# Substitutions at the interface between a nanobody and an ArsR family regulator

Target, an ArsR family transcriptional regulator from Burkholderiaceae: MKRTTYHGLAAAVPANLPDPLPEPAVSDLRLDAIFSALADPLRLTIVRRLLLESEAYDHPCSWFGFNRAKSSLTHHFKALREAGVIRQRQYGLERRSRVRTEDLDSRFPGLLQLVTAWDPPGNEQG

Starting binder, a 122-residue nanobody: QVQLQESGGGLVQAGGSLRLSCAAAGRTFSLIAMGWFRQAPGKEREFVGTMLLFDDKTYYADSVKGRFIISRDNAKNTVYLQMNSLKPEDTAVYYCAAGIGNLRGFGSFHYWGQGTQVTVSS

Every structure and binding effect described here was predicted by computation, not measured. Residues are numbered sequentially along each chain, without an antibody numbering scheme.

The site combined helices and loops of the target. In the starting model, the binder's CDR1 loop lay against the target between Pro109 and Thr116, and CDR2 met a helical patch around target Leu52. CDR3 reached the target's N-terminal segment, the loop carrying Ser54 and Glu55, and the helix carrying Thr101 and Glu102.

## CDR2 and CDR3 around target Leu52

The first mutant combined Phe54 to Val in CDR2 with Gly105 to Ser and Phe106 to Tyr in CDR3, and was predicted to form a far tighter complex than the starting binder. Val54 kept target Leu52 but gave up Thr116 and Ala117. Where glycine had only grazed the target, Ser105 hydrogen-bonded to target Ser54 and the Ala56 backbone. Tyr106 exchanged target Ala10 and Ser54 for Ala56 and Tyr57, and its backbone bonded to Arg98. The binder also shifted, bringing its Ile32 onto target Leu51. No substitution could be credited individually, and all three passed into the parent sequence, the best design so far.

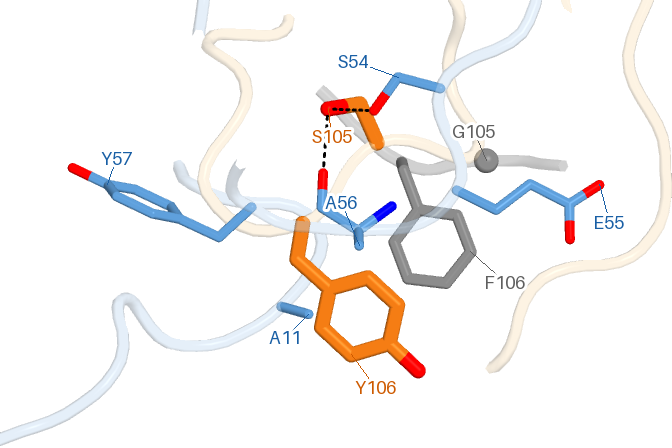
Binder Phe106 to Tyr and Gly105 to Ser, with the old binder laid onto the new pose, old side chains gray, new ones orange, and target Ala11 and Ser54 to Tyr57 blue. Throughout, dashed lines are the polar contacts of just the one model drawn; the discussion ignores those that don't recur across predictions.

With Leu52 to Glu in CDR2 and Leu103 to Phe and Arg104 to Asn in CDR3, predicted binding was far weaker than for the parent sequence. Binder Leu52 had rested against target Leu52, while Arg104 had bonded to that residue's backbone and formed a salt bridge with target Glu55. The mutant could not be placed reliably, so its contacts were unknown. A charge in a nonpolar contact and loss of the salt bridge were both plausible costs.

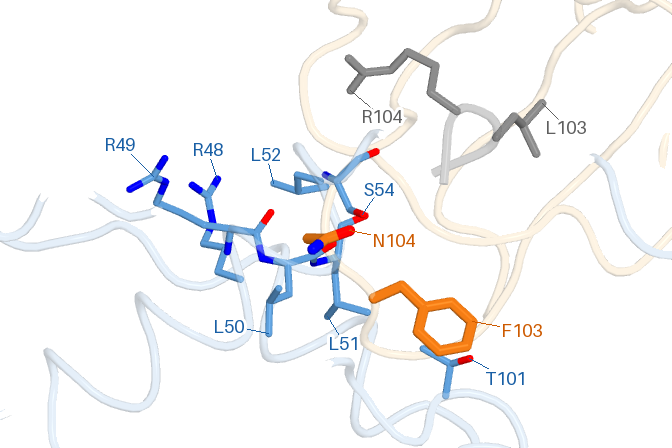
Binder Arg104 to Asn and Leu103 to Phe, laid onto the earlier pose, with target Arg48 to Leu52, Ser54 and Thr101.

## CDR1 near target Asp105 and Pro109

Modelled binding after Arg27 to Phe in CDR1 was far worse than that of the parent sequence. Arg27 had paired with target Asp105 and lain against Pro109, whereas the uncharged ring found no lasting partner. The binder moved, and its Asn102 lost hydrogen bonds to the target backbone at Leu51 and Ser54, suggesting that the cost extended beyond CDR1. Arg27 was retained.

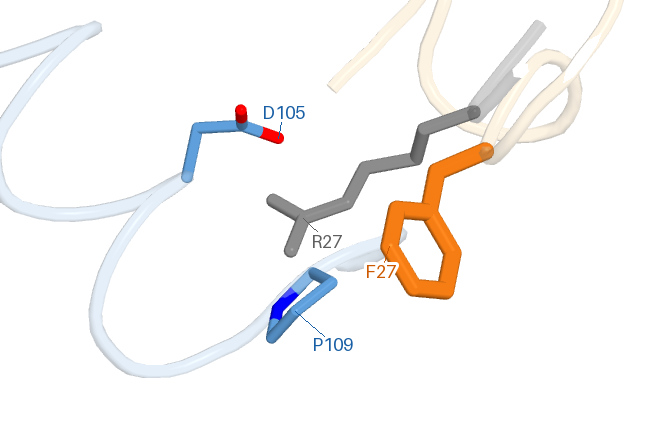
Binder Arg27 to Phe, with target Asp105 and Pro109.

The Ser30 to Arg mutant, also in CDR1, was predicted to bind more tightly than the parent sequence. Serine had scarcely reached target Asp105 and Gln113, but the longer, positively charged arginine formed a salt bridge with Asp105, the likely source of the gain. Elsewhere, the backbone of binder Phe109 gained a hydrogen bond to target Glu102, and binder Tyr111 left target Thr5. Arg30 was carried forward.

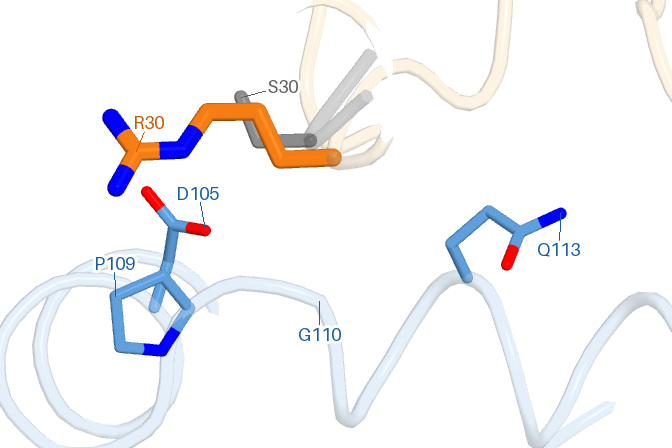
Binder Ser30 to Arg, with target Asp105, Pro109, Gly110 and Gln113.

## CDR3 beside the target's N-terminal segment

With Phe109 to Ile in CDR3, computed binding was stronger than for the parent sequence. Phenylalanine had touched target Tyr6, Gly8 and Glu102, while isoleucine kept only Tyr6 and lost the backbone hydrogen bond. However, the pose shifted, and binder Ile100, Ser105 and Tyr106 gained contact with target Leu112, Glu55 and Val13, respectively. The smaller side chain may have let the rest of the loop settle closer. Ile109 joined the parent sequence.

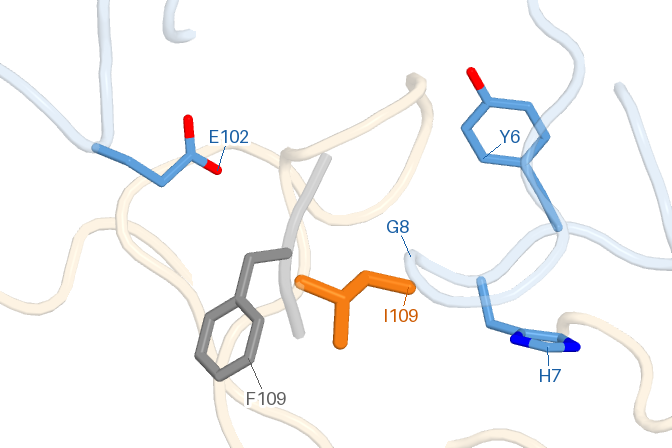
Binder Phe109 to Ile, with target Tyr6, His7, Gly8 and Glu102.

## The target helix and loop from Arg48 to Tyr57

Predicted binding after Ser105 to Gly, a reversion in CDR3, was on par with that of the parent sequence. Serine's packing against target Ser54 and Glu55 gave way to a hydrogen bond between the backbones of Gly105 and target Ser54. The serine side chain thus appeared dispensable in this setting, although it was kept.

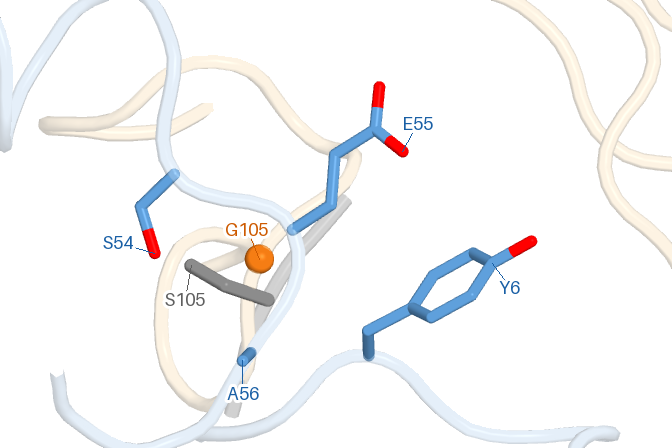
Binder Ser105 to Gly, with target Tyr6, Ser54, Glu55 and Ala56.

The Val54 to His mutant in CDR2 was expected to bind about as tightly as the parent sequence. Histidine preserved valine's contact with target Leu52, reached Thr116 and hydrogen-bonded to Arg48. These additions brought no clear benefit, perhaps because removing water from a polar ring offset them, and Val54 stayed.

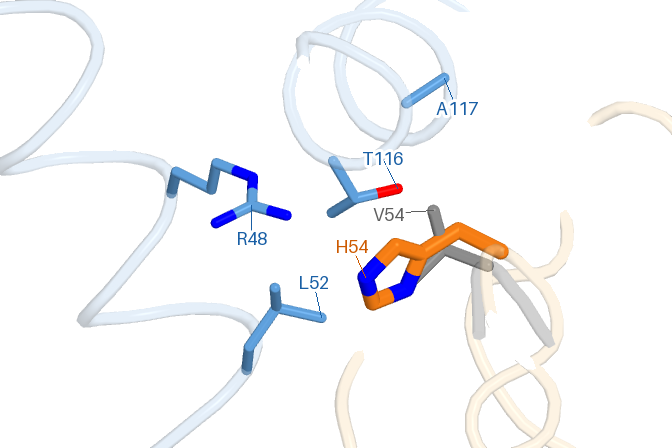
Binder Val54 to His, with target Arg48, Leu52, Thr116 and Ala117.

With Arg104 to Gln in CDR3, modelled binding was weaker than for the parent sequence. Glutamine still touched target Glu55, but lost the salt bridge and the hydrogen bond to the target Leu52 backbone. Neighbouring binder Ser105 also lost its packing. New backbone bonds from binder Gln104 and Tyr106 to target Ala11 apparently did not compensate, and the arginine was retained.

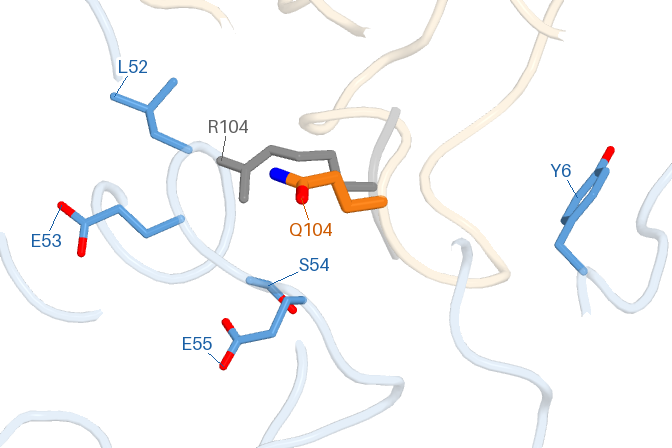
Binder Arg104 to Gln, with target Tyr6 and Leu52 to Glu55.

Computed binding after Val54 to Ile in CDR2 roughly matched that of the parent sequence. The larger side chain met target Thr116 and Ala117 instead of Leu52, seemingly an even exchange of packing surfaces. It was not adopted.

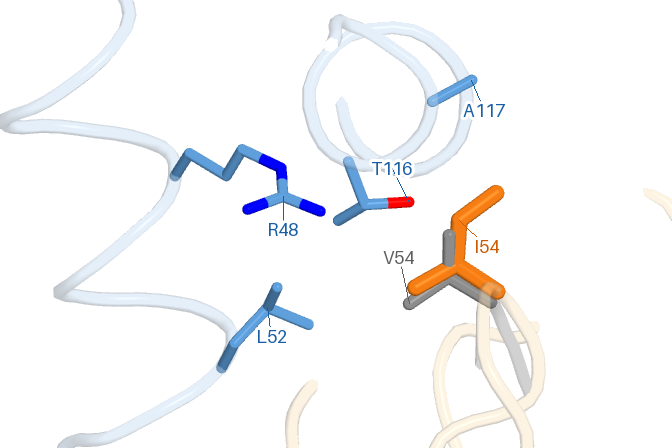
Binder Val54 to Ile, with target Arg48, Leu52, Thr116 and Ala117.

A mutant combining Arg30 to His in CDR1 with Asn102 to Trp and Gly107 to Tyr in CDR3 was predicted to bind far less tightly than the parent sequence. His30 replaced the salt bridge to target Asp105 with a hydrogen bond. Trp102 lay against target Leu52 and Glu53 and made a backbone bond to Leu51, but lacked asparagine's bonds to the Leu52 and Ser54 backbones. Tyr107 spread over target Ala12 to Pro14 and Tyr57, whereas glycine had made little contact. The binder shifted, and its Ile32, Val54 and Arg104 each lost an interaction. The cost could not be assigned to any one substitution, and none was kept.

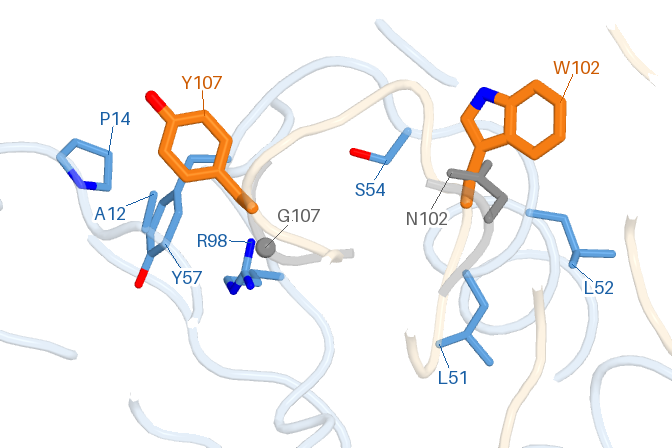
Binder Gly107 to Tyr and Asn102 to Trp, with the old binder laid onto the new pose, beside target Ala12, Pro14, Leu51, Leu52, Ser54, Tyr57 and Arg98.

## The middle of CDR3 and neighbouring CDR2

With Leu103 to Phe in CDR3, predicted binding was weaker than for the parent sequence. Leucine had no persistent target contact, and phenylalanine only brushed target Tyr6. Binder Ser105 left target Glu55, while binder Arg30 and Asn102 gained interactions. The contacts did not clearly explain the decline, and Leu103 remained.

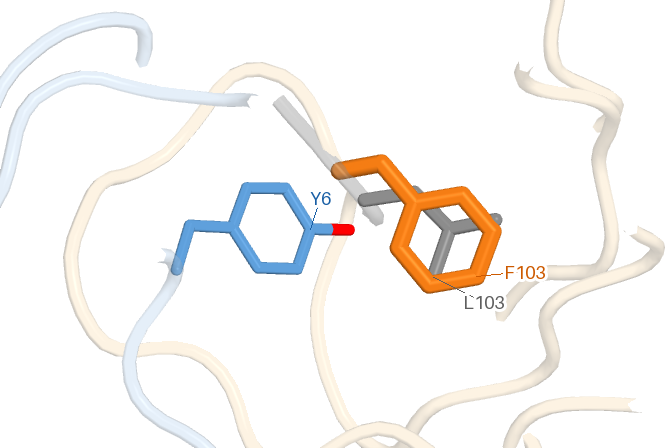
Binder Leu103 to Phe, with target Tyr6.

Modelled binding after Ser105 to Ile in CDR3 was worse than that of the parent sequence. Isoleucine kept target Ser54 and Glu55 and added Ala56, and the binder's framework gained contacts with target Thr5 and His7. Despite these additions, a branched, nonpolar group may have suited this largely polar loop less well than serine or glycine. The substitution was dropped.

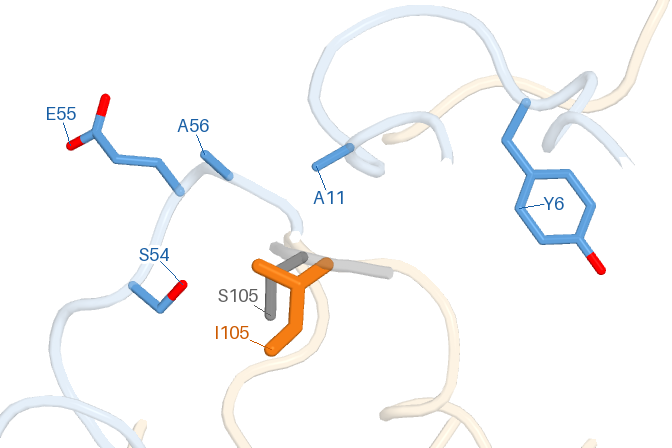
Binder Ser105 to Ile, with target Tyr6, Ala11 and Ser54 to Ala56.

The mutant carrying Leu31 to Ser in CDR1 with Ser105 to Trp and Tyr106 to Ser in CDR3 was expected to bind less tightly than the parent sequence. Ser31 lost a marginal contact with target Gln113, and Trp105 extended along the target from Ser54 to Tyr57. Ser106 turned to target Thr4 and Tyr6, abandoning tyrosine's partners Val13, Tyr57 and Arg98. Binder Phe29 and Ile32 also lost packing, although Arg30 gained some. The individual effects could not be separated, and the parent sequence stood.

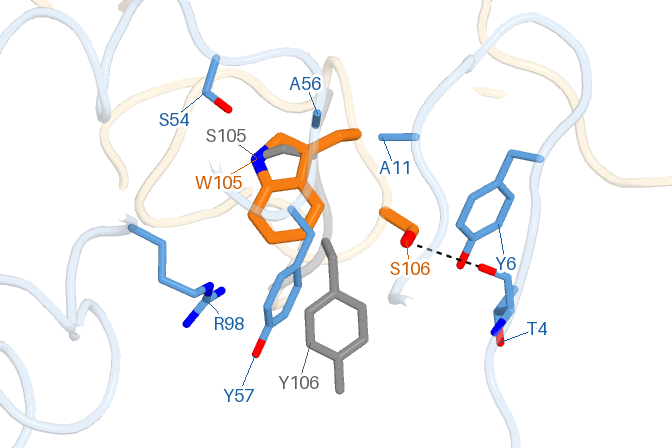
Binder Tyr106 to Ser and Ser105 to Trp, with target Thr4, Tyr6, Ala11, Ser54, Ala56, Tyr57 and Arg98.

With Asn102 to Leu in CDR3, computed binding was far weaker than for the parent sequence. Asparagine had hydrogen-bonded to the target backbone at Leu52 and Ser54. Leucine, similar in size but nonpolar, merely skimmed that segment, and binder Arg104 also lost its bond to target Leu52. The amide therefore seemed to anchor CDR3 at the end of the target helix, and Asn102 was retained.

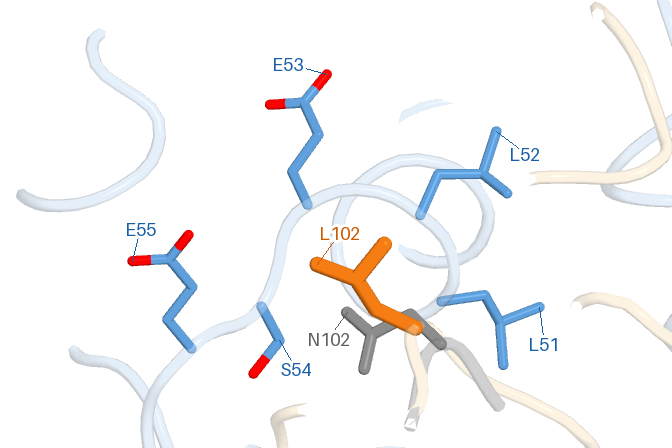
Binder Asn102 to Leu, with target Leu51 to Glu55.

Predicted binding after Leu52 to Tyr in CDR2 was far worse than that of the parent sequence. Tyrosine kept the contact with target Leu52 and added a hydrogen bond to its backbone, while binder Ser105 bonded to the target Ala56 backbone. Binder Val54, however, lost touch with target Leu52. The larger ring may have crowded the patch, but the contacts hardly explained so large a decline. Leucine was kept.

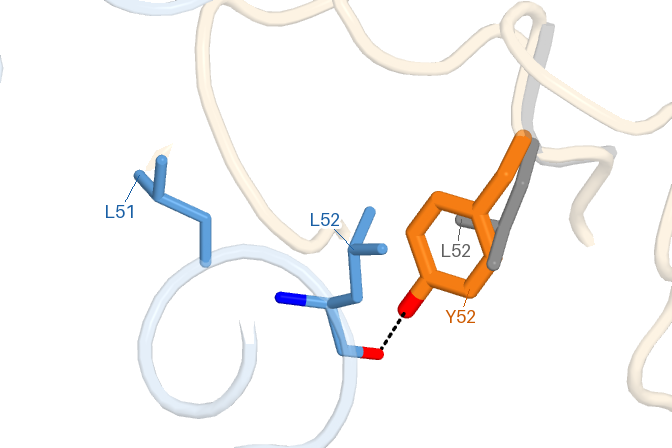
Binder Leu52 to Tyr, with target Leu51 and Leu52.

## The interface as a whole

The best design carried Ser30 to Arg, Phe54 to Val, Gly105 to Ser, Phe106 to Tyr and Phe109 to Ile. Its interface was modelled with confidence, and it was predicted to bind far better than the starting nanobody.

Final binder sequence: QVQLQESGGGLVQAGGSLRLSCAAAGRTFRLIAMGWFRQAPGKEREFVGTMLLVDDKTYYADSVKGRFIISRDNAKNTVYLQMNSLKPEDTAVYYCAAGIGNLRSYGSIHYWGQGTQVTVSS

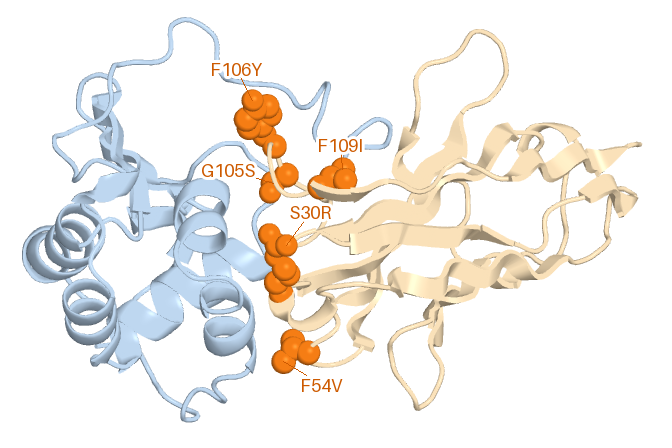
The whole final complex, with the target pale blue, the binder pale orange and side chains that differ from the start as orange spheres.

The predictions favored nonpolar packing flanked by specific polar interactions. Binder Phe29, Ile32 and Ile100 covered the target around Pro109 and Leu112, and binder Leu52 met target Leu52. Among the binder's polar residues, the models favored the amide of Asn102 against the target backbone, Arg104 opposite target Glu55, and Arg30 opposite target Asp105. Arg27 was much preferred to phenylalanine, although it was not among the final model's steady contacts.

Elsewhere on the binder, the predictions favored isoleucine over phenylalanine at 109 and a small residue at 105, while position 54 accepted valine, isoleucine or histidine. Aromatic Tyr106 lay against target Val13 and Tyr57, though its contribution was never isolated. The models argued against removing the arginines' charges, replacing Asn102 with a hydrophobic residue, or adding bulk at binder positions 52, 103 and 105, even where that bulk brought new contacts.